Tuning a nanobody against a VbhA antitoxin domain

The nanobody covers a largely helical surface of an antitoxin VbhA domain-containing protein from Alphaproteobacteria, where hydrophobic side chains lie beside charged ones. All structures and binding outcomes here are computational estimates, and none has been measured.

Target sequence: MPKSVYDRGLLKPADIAKLQRVFDEACRRREASPDSAEAREIALNLLALHNAGMIEEDMLMEAVGFRRLEPKSA

Starting nanobody: QVQLQESGGGLVQAGGSLRLSCAASGRSISYLTVGWYRQAPGKERELVATISSSGSTKYADSVRGRFTIARDNAKNTVYLQMNSLNPEDTAVYYCNARGFDIGVYGLTEYWGQGTQVTVSS

Co-folded model of the target and the binder:
Amino acid sequence: MPKSVYDRGLLKPADIAKLQRVFDEACRRREASPDSAEAREIALNLLALHNAGMIEEDMLMEAVGFRRLEPKSA
Amino acid sequence: QVQLQESGGGLVQAGGSLRLSCAASGRSISYLTVGWYRQAPGKERELVATISSSGSTKYADSVRGRFTIARDNAKNTVYLQMNSLNPEDTAVYYCNARGFDIGVYGLTEYWGQGTQVTVSS
Repeated sequence: MPKSVYDRGLLKPADIAKLQRVFDEACRRREASPDSAEAREIALNLLALHNAGMIEEDMLMEAVGFRRLEPKSA
Repeated sequence: QVQLQESGGGLVQAGGSLRLSCAASGRSISYLTVGWYRQAPGKERELVATISSSGSTKYADSVRGRFTIARDNAKNTVYLQMNSLNPEDTAVYYCNARGFDIGVYGLTEYWGQGTQVTVSS
């Protein structure tokens, strides 16, 4: 379990609501089922980004709203 | 947290129609998988219809062609239009929503209280 989930005392209800909105929209855009590994990755990334100081909803959405395309390994 | 409130149940004659409503609060249904389940006395609860966040629908074979699930995002409500009802459709109908709850980092299911549908012959 990610540490930020267990540190709910540091997340206010408004923070959780904001993360939920971004999560929901990101899953919709990426067509990720709520029970998928991709959905769990989005949630983990959002919690990590918010814990690292990215609190703006628009910035969070930009960070997780699309799948990251990785170049092939060299 | 999601709260679900069903309405629209009642007594109807065979061949008739009813429209069930499931009003949600706390979260937009456009990001949830919402469905209708039913349970007749002495039977297990069974899936009737679902509508995913993308709008994809699924129906139980026993209701295909007679029931239609739809959503109205502006009203945050999901409907089940039930046509050509027969006595075998008599049951308590439950609204269900499923979604990932970031606050608990996991899947969560939410259920309504149920609404009785009784189809008389």

Numbering runs sequentially along each chain and follows no antibody scheme. Nanobody positions 27 to 32 lie in CDR1, and 98 to 109 in CDR3. Each mutant is built on and compared with the incumbent, the best design so far.

The first mutant is p.Phe100Ile/p.Leu107Ala. Phe100 rests on the target's Phe23 and Ala43, its backbone hydrogen-bonding to Gln20, while Leu107 covers the target's Pro34 and Asp35. The mutant is predicted to perform worse than the incumbent. No reliable pose emerges, but both side chains shrink, so lost packing is plausible.

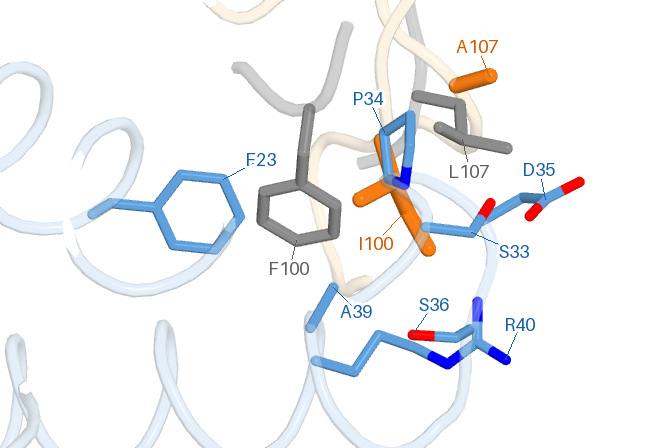
Here p.Phe100Ile/p.Leu107Ala is laid onto the incumbent's pose, with old side chains gray, new ones orange and target residues, including Phe23, Pro34 and Asp35, blue. The close-ups each come from a single predicted structure, whose polar contacts are dashed; some don't hold up in repeat predictions, and the text doesn't count them.

In p.Gly103Gln/p.Leu107His, the glycine grazes the target's Val5, Ile16 and Gln20, and the leucine lies on Pro34 and Asp35. With these mutations, the modelled binder holds the target less firmly. Its placement is uncertain; glutamine may crowd the site, or histidine may suit the proline poorly.

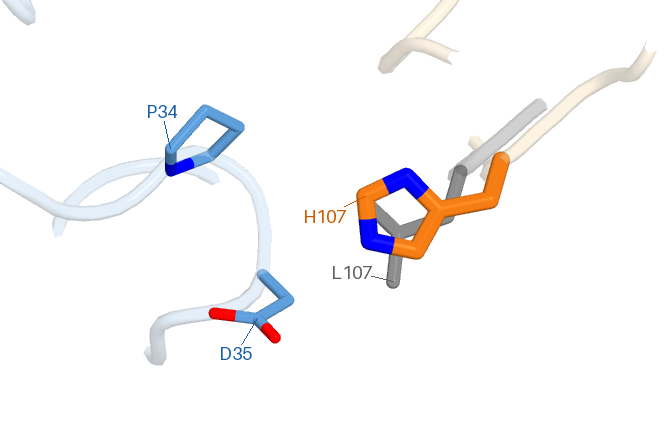
The p.Leu107His mutation is shown by the target's Pro34 and Asp35.

Next comes p.Tyr31Lys/p.Gly103Asp. Besides the lightly touching glycine, it replaces a tyrosine that lies across the target's Asp24, Glu25 and Arg28 and hydrogen-bonds to Glu25. The prediction is a large loss in affinity, with no dependable pose. Lysine might seem suited to the acids, but it lacks a flat ring, and aspartate brings charge toward hydrophobic residues.

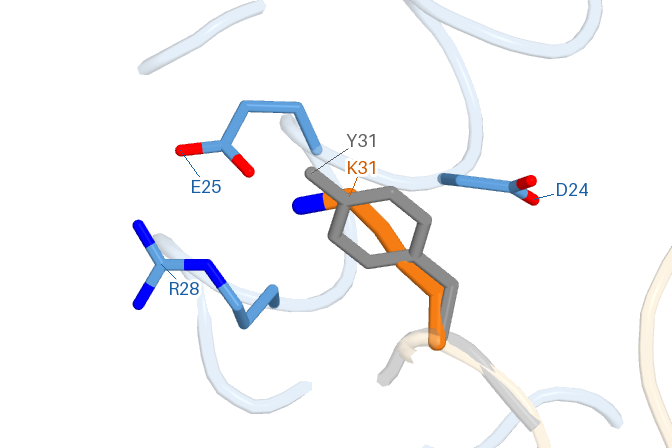
The p.Tyr31Lys mutation is overlaid on the incumbent's pose by the target's Asp24, Glu25 and Arg28.

The p.Phe100Leu/p.Gly103Ala mutant changes the ring on the target's Phe23 and Ala43 and the glycine near Ile16. Engineered into the incumbent, the pair greatly loosens predicted binding. The complex cannot be placed with confidence, though leucine may be a poor substitute for ring-to-ring packing.

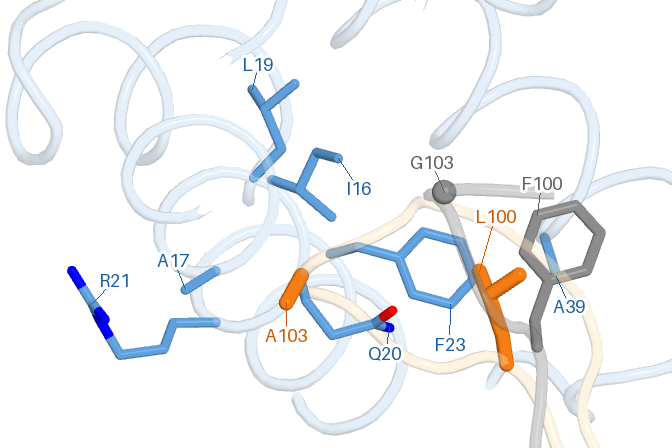
The p.Phe100Leu/p.Gly103Ala pair is overlaid on the incumbent's pose near the target's Ile16, Gln20 and Phe23.

In p.Gly103Ala/p.Tyr105Leu, the same glycine changes along with a tyrosine that touches the target's Met1, Ala43 and Leu44 and hydrogen-bonds to the backbone of Arg40. Per the model, this enhances recognition of the target, and both mutations are carried forward. Ala103 makes backbone hydrogen bonds with the target's Ser4 and Val5, while Leu105 meets Ala43, Leu44 and Leu47, a plausible match of aliphatic surfaces. Either could be responsible. Since alanine is acceptable here, Leu100 looks the likelier liability in the previous mutant.

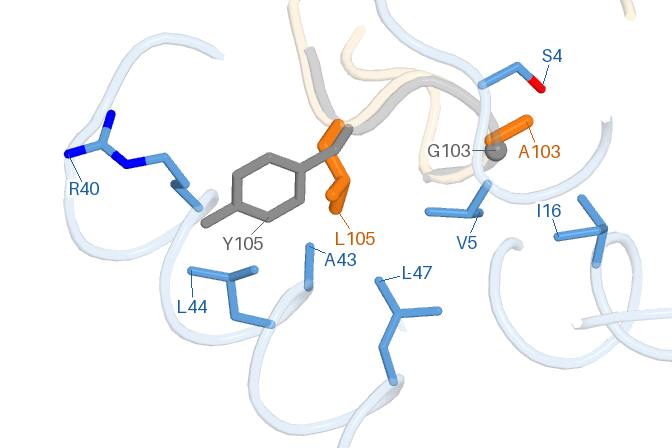
The p.Gly103Ala/p.Tyr105Leu pair is shown with the target's Ser4, Val5, Ala43, Leu44 and Leu47.

In p.Val104Arg/p.Glu109Asp, the valine leans on the target's Ser4, and the glutamate has no lasting contact. Predicted affinity stands far above the incumbent's, so this mutant takes its place. Neither new residue touches the target steadily, and direct contacts do not explain the gain. The loop may settle differently: Phe100 now also reaches the target's Pro34 and Arg40, while Leu105 lies on Val5, Leu44 and Leu47 and makes a backbone hydrogen bond to Arg40.

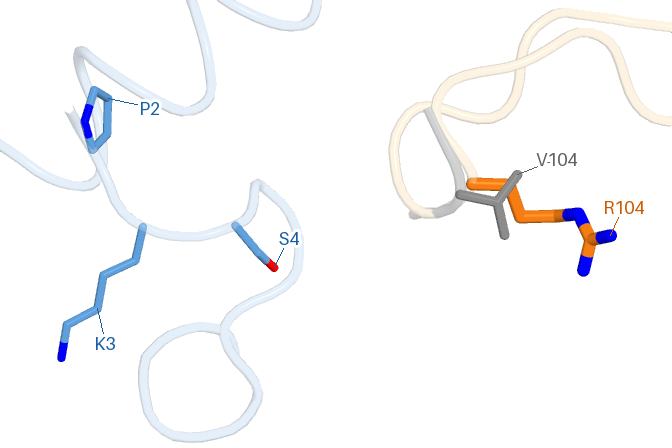
The p.Val104Arg mutation is shown near the target's Pro2, Lys3 and Ser4.

The p.Arg27Gln/p.Tyr31Asp mutant alters CDR1. Arg27 touches the target's Gln20 and forms a salt bridge with Asp24, which Tyr31 also covers. Against the target, it is predicted to perform far worse than the incumbent. No trustworthy pose results, but removing a positive charge and adding a negative one beside the target's acids is probably unfavorable.

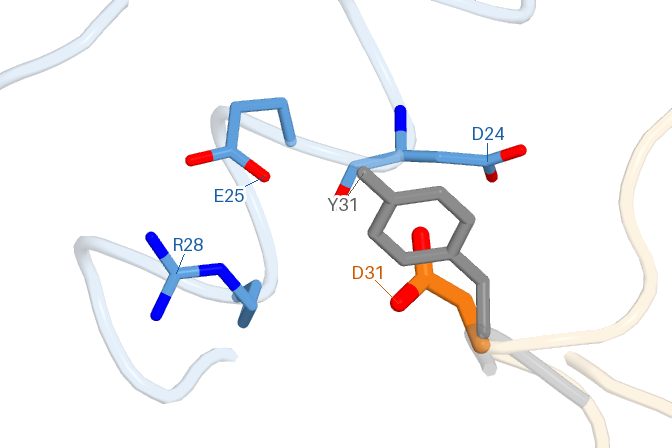
The p.Tyr31Asp mutation is overlaid on the incumbent's pose beside the target's Asp24, Glu25 and Arg28.

In p.Tyr31Leu/p.Ile102Trp, the tyrosine on the charged patch changes together with an isoleucine nestled among the target's Leu19, Gln20, Ala43 and Leu46. The modelled binder holds the target much less firmly, and its position is unresolved. Tryptophan may overfill the site, while leucine cannot keep the hydrogen bond to the target's Glu25.

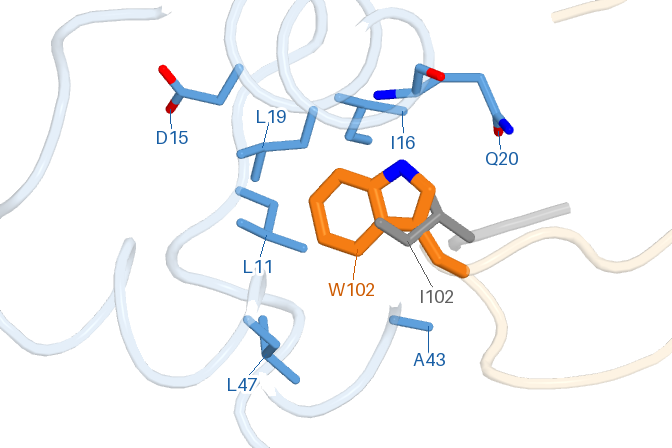
The p.Ile102Trp mutation is shown among the target's Leu19, Gln20, Ala43 and Leu47.

For p.Leu32Phe/p.Leu107Pro, Leu32 starts without steady contact, and Leu107 lies on the target's Pro34 and Asp35. The mutant shows a steep computed loss in affinity. Phe32 stays out of contact, and Pro107 keeps only the target's Pro34. The binder's Arg98 gains a salt bridge to the target's Asp35, and Ile102 trades the target's Leu46 for Phe23. Proline may distort the loop, and the new salt bridge evidently does not compensate.

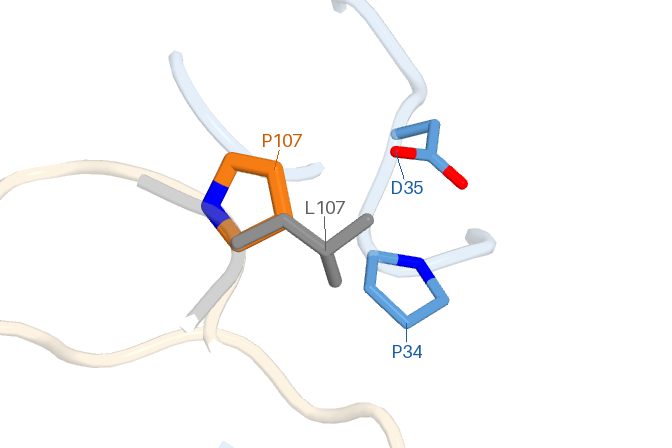
The p.Leu107Pro mutation is shown against the target's Pro34 and Asp35.

The p.Arg27Phe/p.Ala103Val mutant replaces the salt-bridge partner of the target's Asp24 and an alanine that now only brushes the target's Tyr6 and Ile16. These mutations sharply loosen predicted binding, leaving no credible pose. Phenylalanine cannot form the salt bridge, and branched valine may cramp the loop.

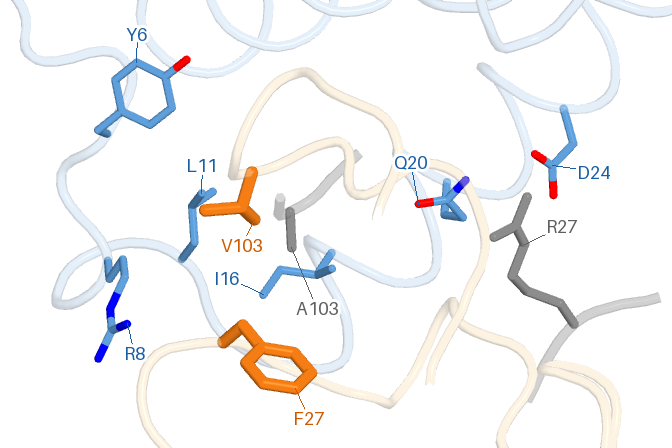
The p.Arg27Phe/p.Ala103Val pair is shown with the target's Tyr6, Ile16, Gln20 and Asp24.

In p.Phe100Tyr/p.Ile102Ala, the ring touches the target's Phe23, Pro34, Arg40 and Ala43, and the isoleucine sits by Leu19 and Leu46. Per the model, the pair severely impairs recognition. Both positions keep their backbone hydrogen bonds to the target's Gln20, but Tyr100 loses Arg40 and Ala43, and Ala102 packs only against Phe23. Thinner hydrophobic packing is the likely cost.

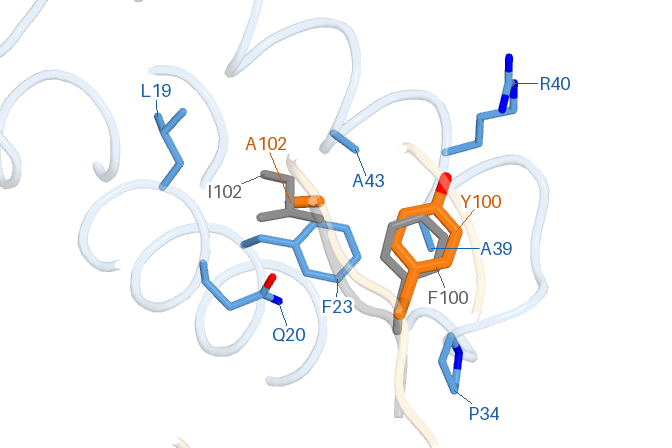
The p.Phe100Tyr/p.Ile102Ala pair is shown near the target's Leu19, Gln20, Phe23 and Ala43.

The p.Tyr31Leu/p.Asp101Glu mutant changes the tyrosine bonded to the target's Glu25 and an aspartate that skims Gln20. Computed affinity falls far below the incumbent's. Leu31 retains the target's Asp24 and Arg28 but loses Glu25, while Glu101 remains marginal. That points toward the missing tyrosine, although the effects are not separated.

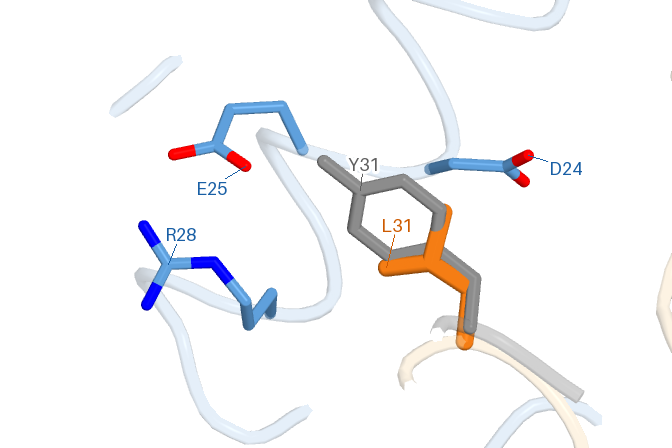
The p.Tyr31Leu mutation is shown with the target's Asp24, Glu25 and Arg28.

In p.Phe100Arg/p.Ile102Trp, both residues flanking the target's Ala43 are replaced. This mutant is predicted to perform far worse than the incumbent, and no clear pose is found. Arginine would put charge on a hydrophobic patch near the target's Arg40, and tryptophan may again be too bulky.

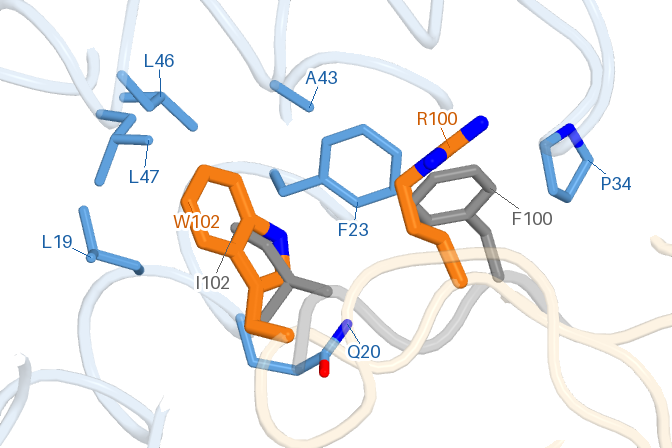
The p.Phe100Arg/p.Ile102Trp pair is shown by the target's Leu19, Phe23, Ala43 and Leu46.

The p.Tyr31Phe/p.Phe100Tyr mutant removes a hydroxyl from the ring bonded to the target's Glu25 and adds one to the ring on Phe23. The binder is expected to hold the target less firmly. Phe31 preserves the packing but not the hydrogen bond, and Tyr100 loses the target's Arg40. The loss is milder than with other Tyr31 mutants, suggesting that the ring itself is useful.

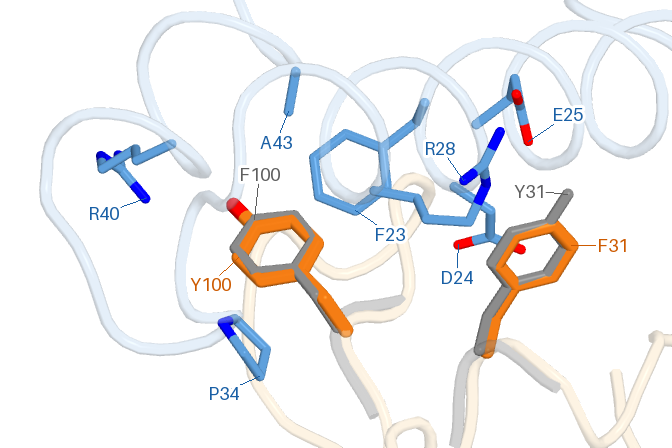
The p.Tyr31Phe/p.Phe100Tyr pair is shown with the target's Phe23, Glu25, Arg28 and Arg40.

In p.Tyr31Lys/p.Ala103Asn, the tyrosine spans the target's Asp24, Glu25 and Arg28, and the alanine hardly meets Ile16. The model gives a large loss in affinity. Asn103 now presses on the target's Ile16, while Lys31 packs only on Asp24 and comes close to the like-charged Arg28. Repulsion may add to the cost of losing the ring.

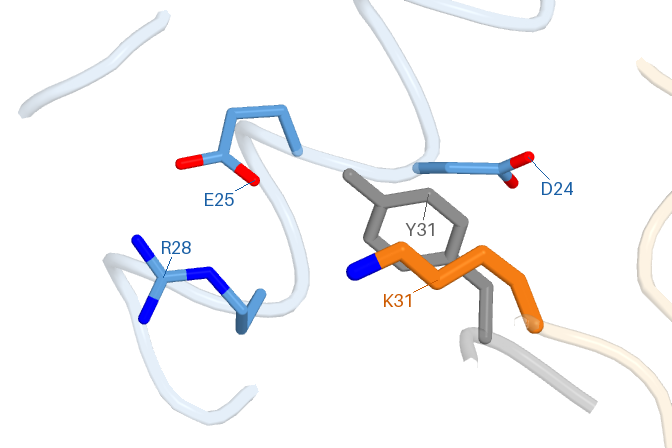
The p.Tyr31Lys mutation is shown beside the target's Asp24, Glu25 and Arg28.

The p.Phe100Gly/p.Leu107Lys mutant replaces two side chains that share the target's Pro34. Together the mutations greatly weaken predicted binding. The pose is undetermined, but glycine would leave the target's Phe23 uncovered, a loss that any attraction between lysine and Asp35 seems unable to repay.

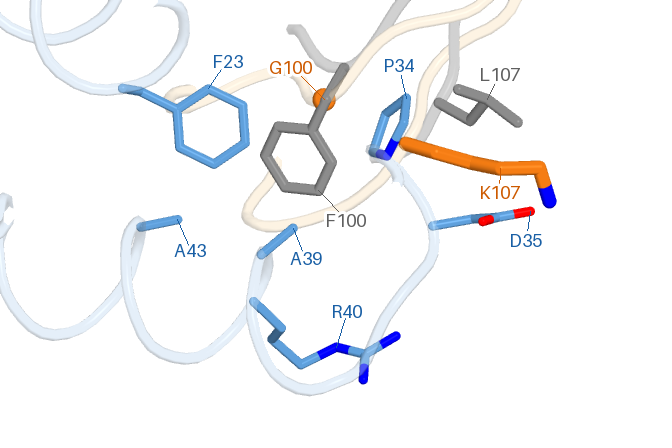
The p.Phe100Gly/p.Leu107Lys pair is shown with the target's Phe23, Pro34 and Asp35.

In p.Tyr31Glu/p.Ala103Gly, the tyrosine on the target's Asp24 and Glu25 becomes an acid, and the alanine near Ile16 reverts to glycine. Per the model, recognition suffers badly, with no convincing pose. Glutamate may be repelled by the target's acids, and glycine may make the loop more flexible.

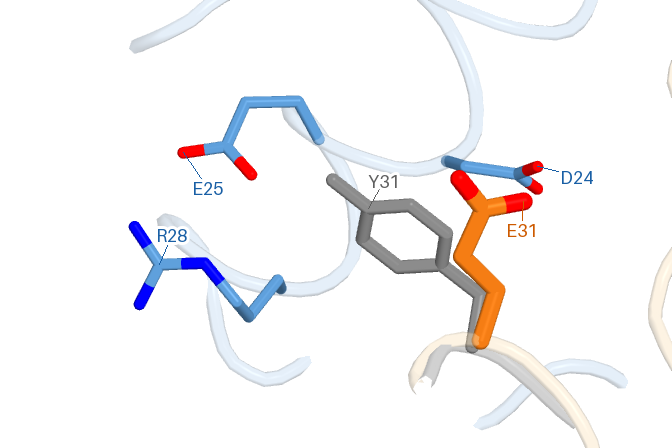
The p.Tyr31Glu mutation is overlaid on the incumbent's pose near the target's Asp24, Glu25 and Arg28.

The p.Phe100Tyr/p.Leu105Asp mutant alters the ring on the target's Phe23 and the leucine on Val5, Leu44 and Leu47. Predicted affinity stands far below the incumbent's. Asp105 makes no stable contact, and Tyr100 loses the target's Pro34 and Arg40. A carboxylate probably prefers water to this hydrophobic surface, though the tyrosine may share the blame.

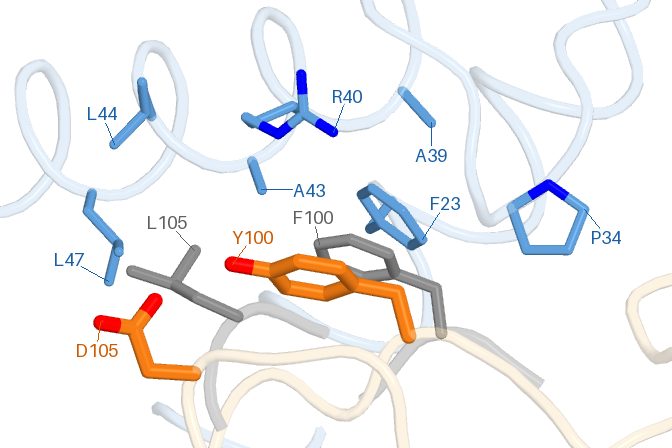
The p.Phe100Tyr/p.Leu105Asp pair is shown near the target's Phe23, Arg40, Leu44 and Leu47.

The best design overall is therefore p.Gly103Ala/p.Val104Arg/p.Tyr105Leu/p.Glu109Asp. It is predicted to bind far better than the starting nanobody, through a confidently modelled interface.

Final nanobody: QVQLQESGGGLVQAGGSLRLSCAASGRSISYLTVGWYRQAPGKERELVATISSSGSTKYADSVRGRFTIARDNAKNTVYLQMNSLNPEDTAVYYCNARGFDIARLGLTDYWGQGTQVTVSS

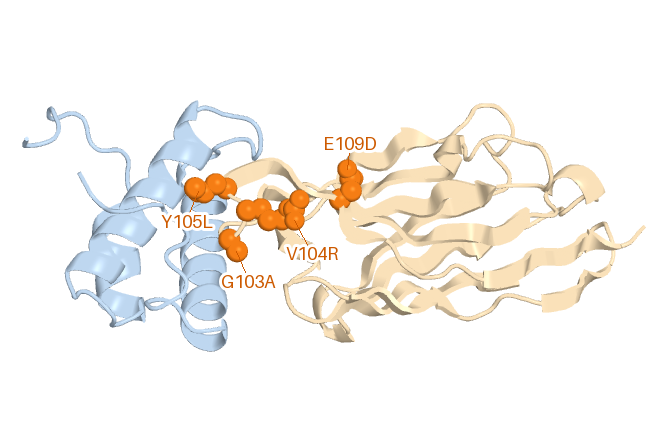
The whole final complex shows the target in pale blue and the binder in pale orange, with side chains that differ from the start as orange spheres.

For this target, the predictions favor a hydrophobic CDR3: phenylalanine at 100 against the target's Phe23, isoleucine at 102 among Leu19, Ala43 and Leu46, leucine at 105 on Val5, Leu44 and Leu47, and leucine at 107 over Pro34 and Asp35. The backbone at 100 and 102 hydrogen-bonds to the target's Gln20. In CDR1, they favor arginine at 27 for the target's Asp24, and tyrosine at 31, whose ring spans the charged patch and whose hydroxyl can bond to Glu25. They also favor a small alanine at 103 and the Arg104 and Asp109 pair, whose benefit remains unexplained.

The predictions disfavor charge at 31, 100 or 105, much larger or smaller side chains at 102, and proline at 107. Because every mutant carries paired mutations, these preferences for single positions remain inferences.